Substitutions in a minibinder against a DUF1508 protein

The target is a DUF1508 domain-containing protein from Desulfurococcales.

Target sequence: MSSKIELELIEEYVYAGERRFRFRIKGTNIILNVEAEDVESGLKKAVDMIRKLKIIERLKELKSQ

Starting binder: QATFELDIDPDNLEEAFDEIERAIRRARRAFQRSGLSRAILRVRISNVDAEEMVEFAAQLLEAIEELLERGPAELEFLDLDEDAIIFYIIFRN

Computed backbone of the complex, before any changes:
């Protein structure tokens, strides 16, 4: 079991002139949808969202079951 | 392909959770009766600052943990507004 969170890009699309990226947290049913200029900045936003929303703590709980 | 929407500006987080929990139960029940392959509950919560967003997200994940782990549901968070939380709960058969 890896202690590192991995993100999968599942969709990139344009909405109202904005590029949006949907990332799945690998191995979970959680998706992060961010506006970004490119996939790399999108990844940074998704990682920040995971940290701010305390998703890491919940993922540890889900995996221990 | 059903879509359910909840747009709220709650006085407190407890009120928000009560409305969201009720909406989830209604959407799930309607989805199960529909025979459709997919349903989406879109929730927007207005006037939430950064600290409230963190507390809310943690409580939300806790409240629907069983649904996410065992059920045919996905949770999607969006970064659309500075003072609002927007997320989808996606039900699939």
């Amino acid at each position: 079991m890896s202690s590192k969170i991995e993100l999968e890009l599942i969709e990139e699309y344009v909405y109202a002139g904005e590029r949006r990226f949907r990332f799945r947290i690998k191995g979970t049913n959680i998706i992060l949808n961010v506006e970004a200029e490119d996939v790399e900045s999108g990844l940074k936003k998704a990682v920040d969202m995971i940290r701010k929303l305390k998703i890491i703590e919940r993922l540890k709980e889900l995996k221990s079951q | 392909q059903a879509t359910f929407e909840l747009d709220i500006d709650p006085d407190n987080l407890e009120e928000a959770f009560d409305e969201i929990e009720r909406a989830i139960r209604r959407a799930r029940r309607a989805f199960q009766r529909s025979g459709l392959s997919r349903a989406i509950l879109r929730v927007r919560i207005s006037n939430v600052d950064a600290e409230e967003m963190v507390e809310f997200a943690a409580q939300l994940l806790e409240a629907i943990e069983e649904l996410l782990e065992r059920g045919p549901a996905e949770l999607e968070f969006l970064d659309l507004d500075e003072d609002a939380i927007i997320f989808y709960i996606i039900f699939r058969n």

The structures and binding outcomes here all come from prediction, and none has been measured.

The first variant is Val54Glu + Leu80Gly + Asp83Asn. Val54, in the binder's second helix, rests against target Lys54, while in the loop, Leu80 grazes target Arg20 and Asp83 makes no lasting contact. Against the starting design, the predicted outcome is a gain, so this becomes the baseline. Glu54 adds a salt bridge to target Lys54, binder Asp79 gains one to target Lys45, and neither new loop residue engages. Charge pairing is a plausible reason, though the three substitutions share the credit.

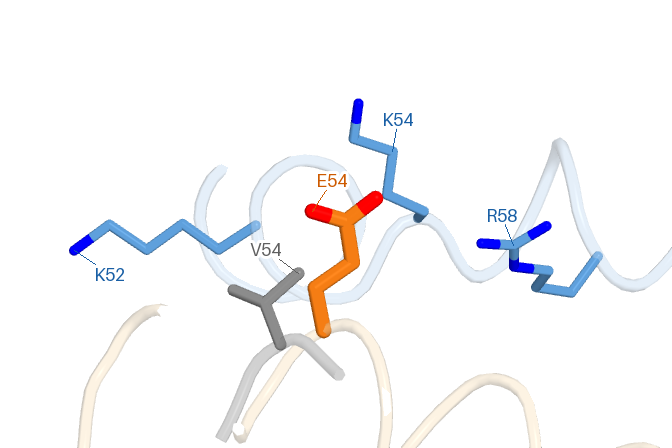
Val54Glu near target Lys52, Lys54 and Arg58, with the old side chain gray, the new one orange and target residues blue. Dashes in these pictures mark polar contacts in a single prediction; a bond that most other predictions lack is treated as absent in the text.

Next is Met53Gln + Glu76Val. Met53, in the second helix, brushes target Leu53. Glu76, on the third strand, pairs with target Arg22, hydrogen-bonds to Asn33 and touches Ile31. Relative to the baseline, this variant is expected to bind far worse. Gln53 brushes the target as methionine did, but Val76 keeps only the Ile31 contact. Valine cannot replace the carboxylate's polar interactions, which likely explains the loss.

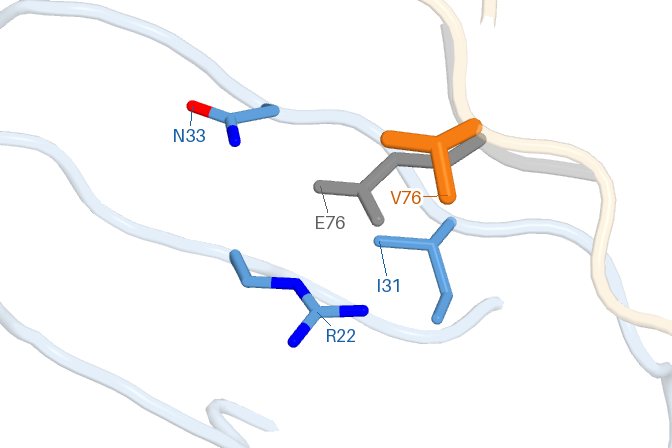
Glu76Val with target Arg22, Ile31 and Asn33.

Ala57Gly + Glu65Lys alters the second helix, where Ala57 sits against target Leu53 and Glu65 against target Leu62. This sequence is predicted to bind more loosely. Lys65 keeps its contact and hydrogen-bonds to target Gln65, but Gly57 hardly reaches Leu53, and binder Glu62 slips off target Leu62. Glycine removes a packing methyl group and tends to destabilize helices, either of which could contribute.

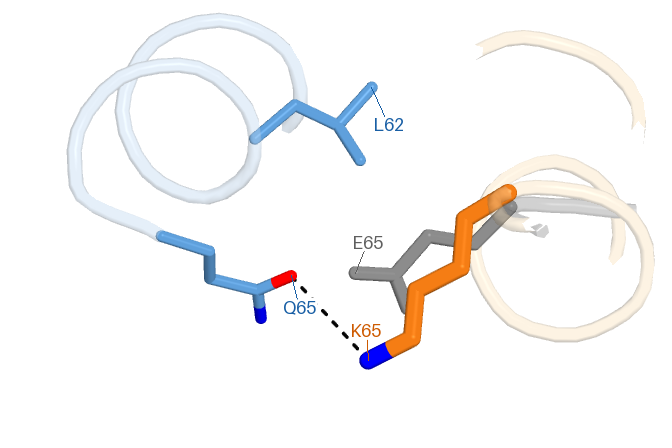
Glu65Lys with target Leu62 and Gln65.

Glu65Arg + Leu75Tyr replaces the same glutamate beside target Leu62, along with a third-strand leucine whose backbone hydrogen-bonds to target Asn29 and Ile31. The variant is expected to lose much of its affinity. No reliable complex emerges, so there are no new contacts to read. Tyrosine might disturb the strand pairing, but its effect cannot be separated from the arginine's.

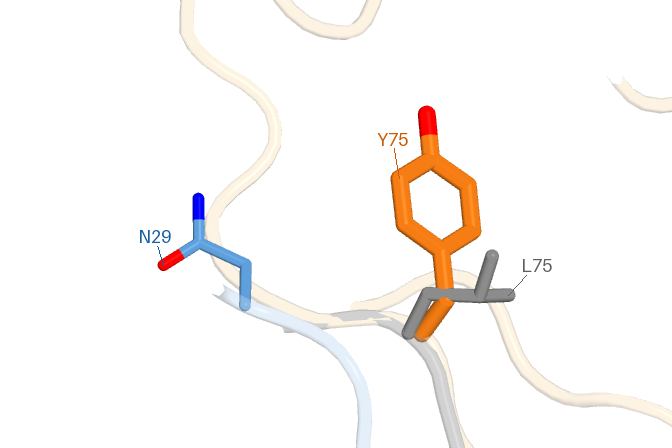
Leu75Tyr beside target Asn29.

Glu74Lys + Leu78Glu changes charges along the third strand. Glu74 forms a salt bridge with target Arg24 and touches Asn29 and Ile31, while Leu78 lies against target Asn33. With this pair, predicted affinity falls sharply. Lys74 retains only Ile31, and Glu78 trades Asn33 for a salt bridge to target Arg20. That bridge seems insufficient compensation, perhaps because a positive side chain now occupies the spot by Arg24.

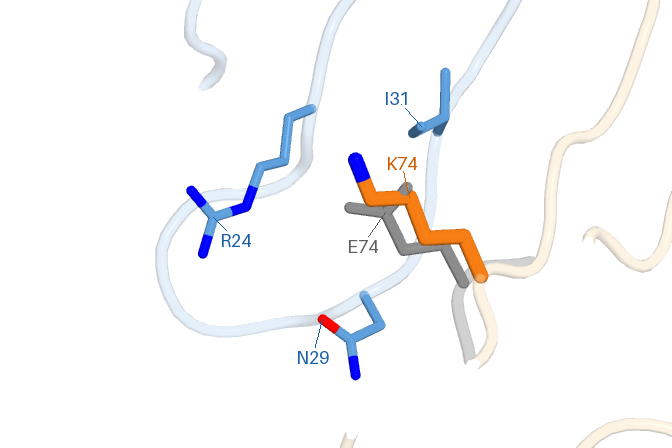
Glu74Lys with target Arg24, Asn29 and Ile31.

Leu75Tyr + Asp79Arg + Arg92Asn involves the strand-pairing leucine, a fourth-strand arginine with no stable target contact, and the loop residue Asp79. That aspartate pairs with target Arg20 and Lys45, touches Val34 and hydrogen-bonds to the backbone of Asn33 and Glu35. The computed outcome against the baseline is a large loss, and the binder finds no convincing placement. Arg79 would plausibly repel the aspartate's basic partners, although Tyr75 is also a suspect.

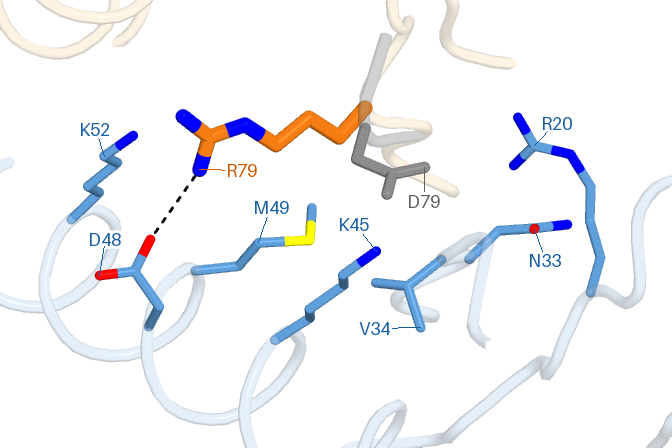
Asp79Arg among target Arg20, Asn33, Val34 and Lys45.

In Leu61Ile + Phe77Tyr, the helix residue Leu61 starts out against target Ile55 and Arg58. Phe77, on the third strand, nestles among target Ile30, Leu32, Leu53 and Ile55, with backbone bonds to Ile31 and Asn33. This variant is predicted to bind worse than the baseline. The backbone bonds survive, but both new side chains pack only against Leu53. The hydrophobic patch may be a poor home for a hydroxyl, and isoleucine's different branching may also alter the fit.

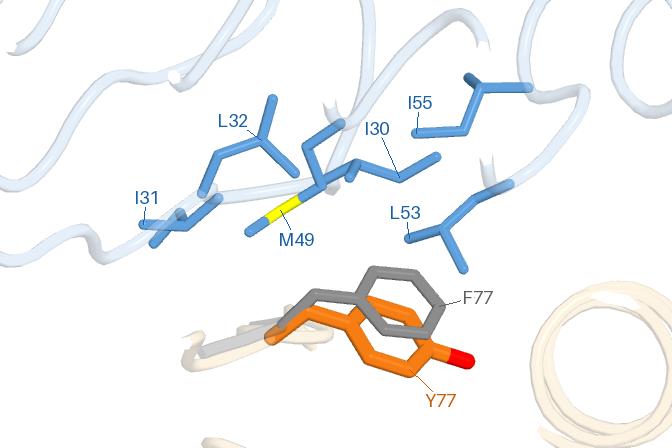
Phe77Tyr with target Ile30, Leu32, Leu53 and Ile55.

Leu75Asn + Asp79Met changes the leucine paired with target Asn29 and Ile31 and the aspartate that engages target Arg20 and Lys45. The sequence is modelled as binding far more loosely, with no dependable bound arrangement. Methionine cannot form salt bridges and asparagine is a weak strand former, so both ends of the paired segment may suffer.

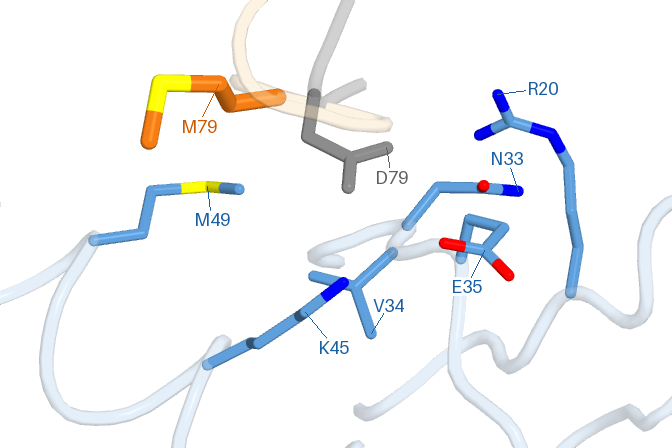
Asp79Met near target Arg20, Asn33, Glu35 and Lys45.

Leu68Ser + Leu75Thr + Phe77Asn puts polar residues at three hydrophobic positions. Leu68, in the second helix, bonds through its backbone to target Asn29, Leu75 pairs with the target strand, and Phe77 covers the patch around target Leu32. The variant is expected to lose a great deal of affinity. Its position on the target is uncertain, but losing so much nonpolar bulk could weaken both the interface and the binder's fold.

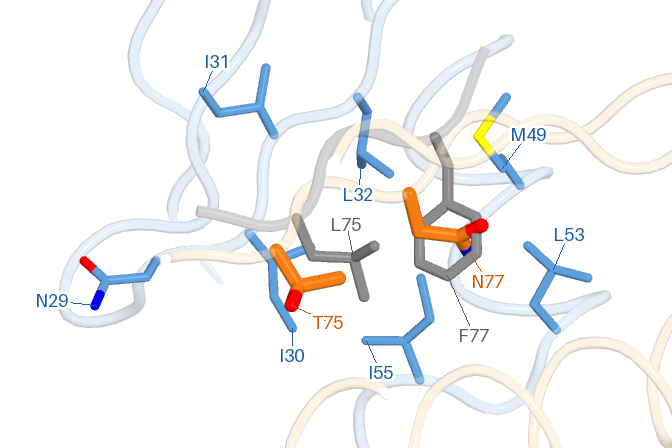
Phe77Asn and Leu75Thr near target Asn29, Ile31, Leu32 and Leu53, with the variant laid onto the earlier design's pose.

Then comes Ala58Tyr + Leu68Phe + Ala73Asp. Ala58, in the second helix, touches target Arg58, while Leu68 and the third-strand Ala73 make backbone hydrogen bonds to target Asn29. Here, predicted affinity drops steeply. Tyr58 keeps Arg58 and hydrogen-bonds to target Glu61, but the Asn29 bonds disappear and binder Leu61 leaves target Ile55. The larger side chains may shift the helix, at a cost the new contacts do not cover.

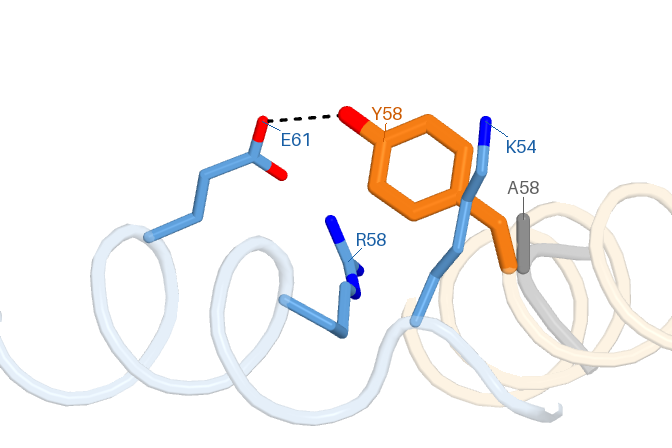
Ala58Tyr with target Lys54, Arg58 and Glu61.

Glu54Tyr + Leu75Trp + Leu78Val replaces the salt-bridge partner of target Lys54, the strand-pairing leucine and the leucine beside target Asn33. Compared with the baseline, the predicted result is a heavy loss. Trp75 and Val78 preserve the old contacts, but Tyr54 moves to target Lys52 and Leu53, and binder Ala57, Ala58 and Glu62 lose packing contacts. The missing salt bridge and a displaced helix could both matter.

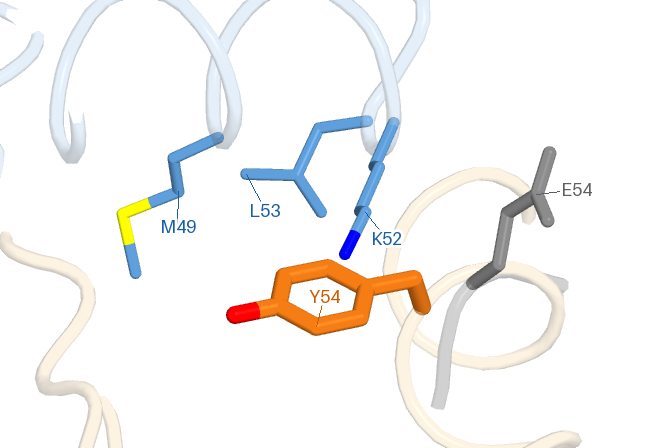
Glu54Tyr near target Met49, Lys52 and Leu53, with the old binder laid onto the new pose.

Leu75Val + Asp79Asn makes milder changes to the residues facing target Asn29 and Ile31 and target Arg20 and Lys45, respectively. This variant is expected to bind much worse than the baseline. Strand pairing persists and Asn79 hydrogen-bonds to Arg20, but its salt bridges are gone, as is that of binder Glu54. This suggests that the charge at 79 matters beyond its shape, with the caveat that Leu75 changes too.

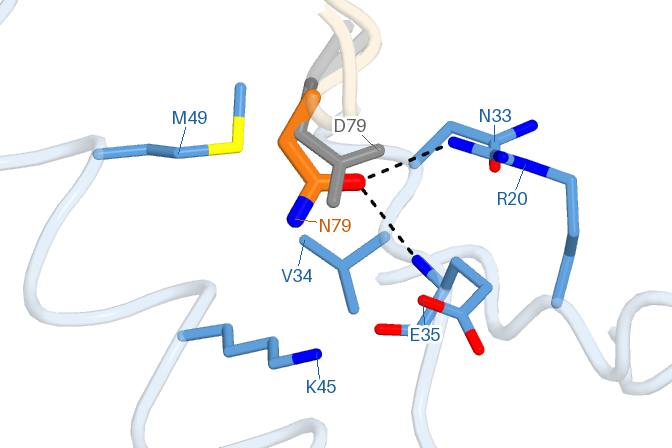
Asp79Asn with target Arg20, Asn33, Glu35 and Lys45.

In Leu78Ile + Arg92Lys, the old leucine touches target Asn33 and the old arginine has no regular partner on the target. The sequence is predicted to bind less tightly. Ile78 still meets Asn33, but Lys92 sits near target Arg24, and binder Glu62 loses target Leu62. Repulsion between the lysine and Arg24 is one possible cause.

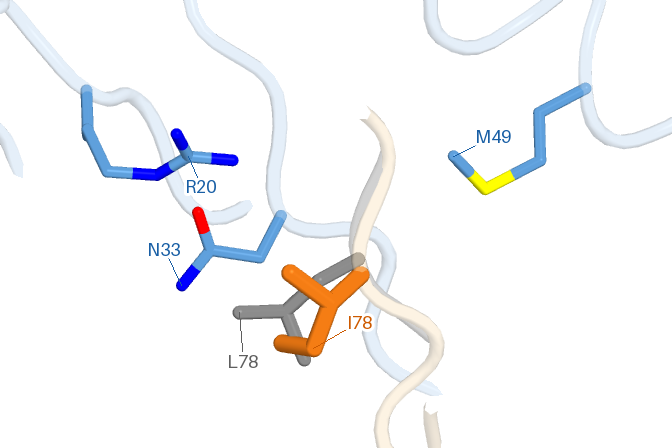
Leu78Ile with target Arg20, Asn33 and Met49.

Arg28Asn + Met53Gln changes a first-helix arginine with no persistent target contact and the methionine that skims target Leu53. The variant is expected to gain affinity, and it becomes the new baseline. Asn28 stays clear of the target, Gln53 still only skims it, and binder Ala73 loses its bond to target Asn29, so the contacts do not explain the gain. Removing a positive charge might help against this basic surface. Since Gln53 is tolerated here, Glu76Val looks more responsible for the earlier loss.

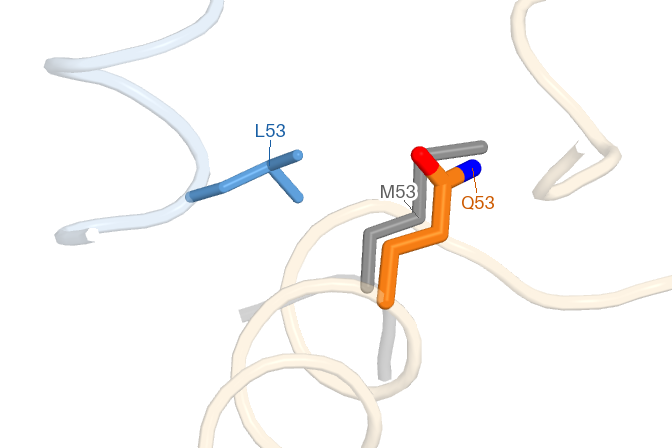
Met53Gln beside target Leu53.

Glu62Asp + Glu76Val starts from that new baseline. Glu62, in the second helix, pairs with target Arg58 and touches target Leu62, while Glu76 engages target Arg22, Ile31 and Asn33. With these substitutions, computed affinity falls a long way. The shorter Asp62 keeps the salt bridge but misses Leu62, and Val76 again holds only Ile31. A second large loss with Val76 strengthens the case for glutamate there.

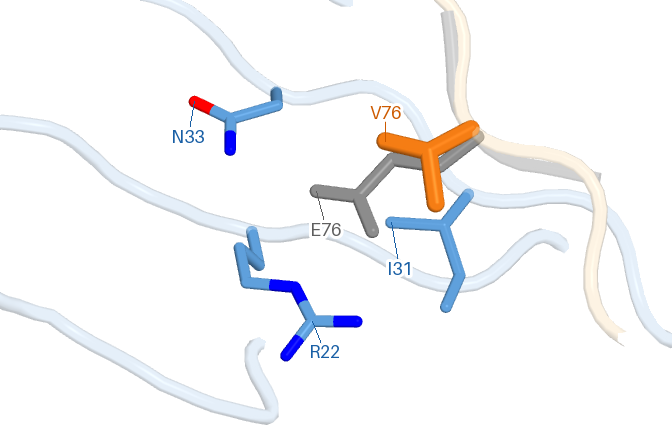
Glu76Val alongside target Arg22, Ile31 and Asn33.

In Ala57Arg + Gly71Ser + Ile90Val, Ala57 begins against target Leu53, while the loop's Gly71 and the fourth strand's Ile90 lightly touch target Asn29 and Arg22, respectively. The modelled outcome against the baseline is a large loss. Arg57 still meets Leu53, but Ser71 and Val90 disengage, binder Glu54 loses its salt bridge, and binder Leu61 and Glu62 shed contacts. A long, positive side chain may unsettle the helix where alanine fits snugly.

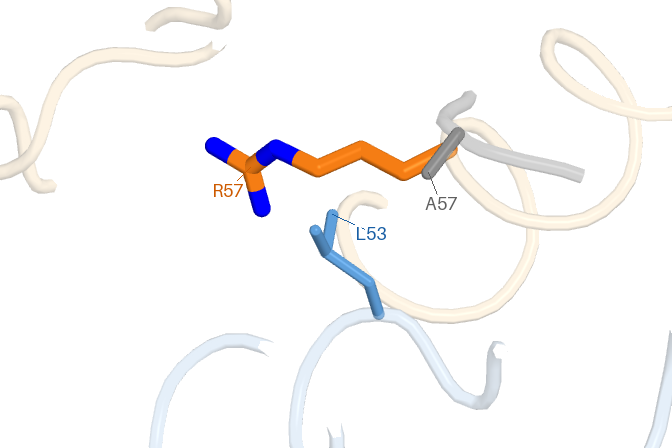
Ala57Arg beside target Leu53.

Leu61Ile + Glu62Asp + Leu78Thr alters the leucine against target Ile55 and Arg58, the glutamate against target Arg58 and Leu62, and the leucine against target Asn33. Relative to the baseline, it is predicted to bind far worse. Ile61 adds target Ile30 and Leu62 to its contacts, and Thr78 keeps Asn33. However, Asp62 loses its salt bridge and lies near the like-charged target Glu61, while binder Asp79 loses target Lys45. Poorer charge pairing may outweigh the extra packing.

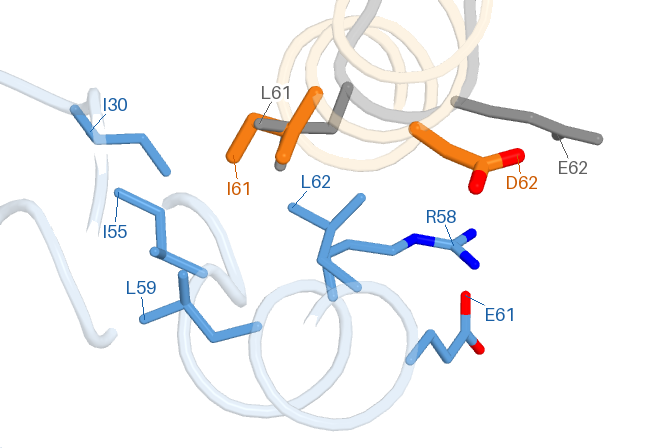
Leu61Ile and Glu62Asp with target Ile55, Arg58, Glu61 and Leu62.

The best design overall carries Val54Glu + Leu80Gly + Asp83Asn together with Arg28Asn + Met53Gln. It is predicted to bind far better than the starting binder, with a confidently modelled interface.

Final binder: QATFELDIDPDNLEEAFDEIERAIRRANRAFQRSGLSRAILRVRISNVDAEEQEEFAAQLLEAIEELLERGPAELEFLDGDENAIIFYIIFRN

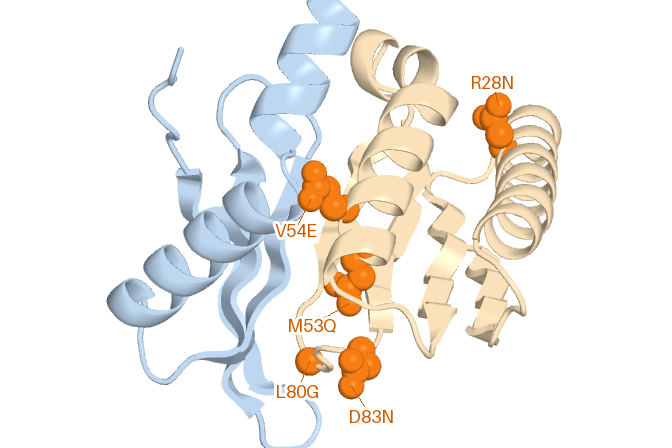
The whole final complex, with the target pale blue, the binder pale orange and side chains that differ from the start as orange spheres.

The predictions favor a binder strand paired with the target's backbone from Asn29 to Asn33, with a helix lying along the target's helix. They favor acidic side chains opposite the target's basic ones: Glu74 for Arg24, Glu76 for Arg22, Asp79 for Arg20 and Lys45, Glu54 for Lys54 and Glu62 for Arg58. The nonpolar part of the interface appears to suit Phe77 on target Ile30, Leu32, Met49, Leu53 and Ile55, with a small Ala57 against target Leu53 and Leu61 against target Ile55. Leucine is also the safest choice at binder positions 75 and 78, since every variant replacing either is predicted to bind worse, even when their contacts survive.

The predictions argue against neutralizing or reversing those acids, shortening Glu62, making position 77 more polar, or crowding the helix face at 57 and 58. Every variant combines substitutions, so these preferences are inferred from patterns, and a new hydrogen bond or salt bridge is not enough to expect tighter binding if established contacts are lost with it.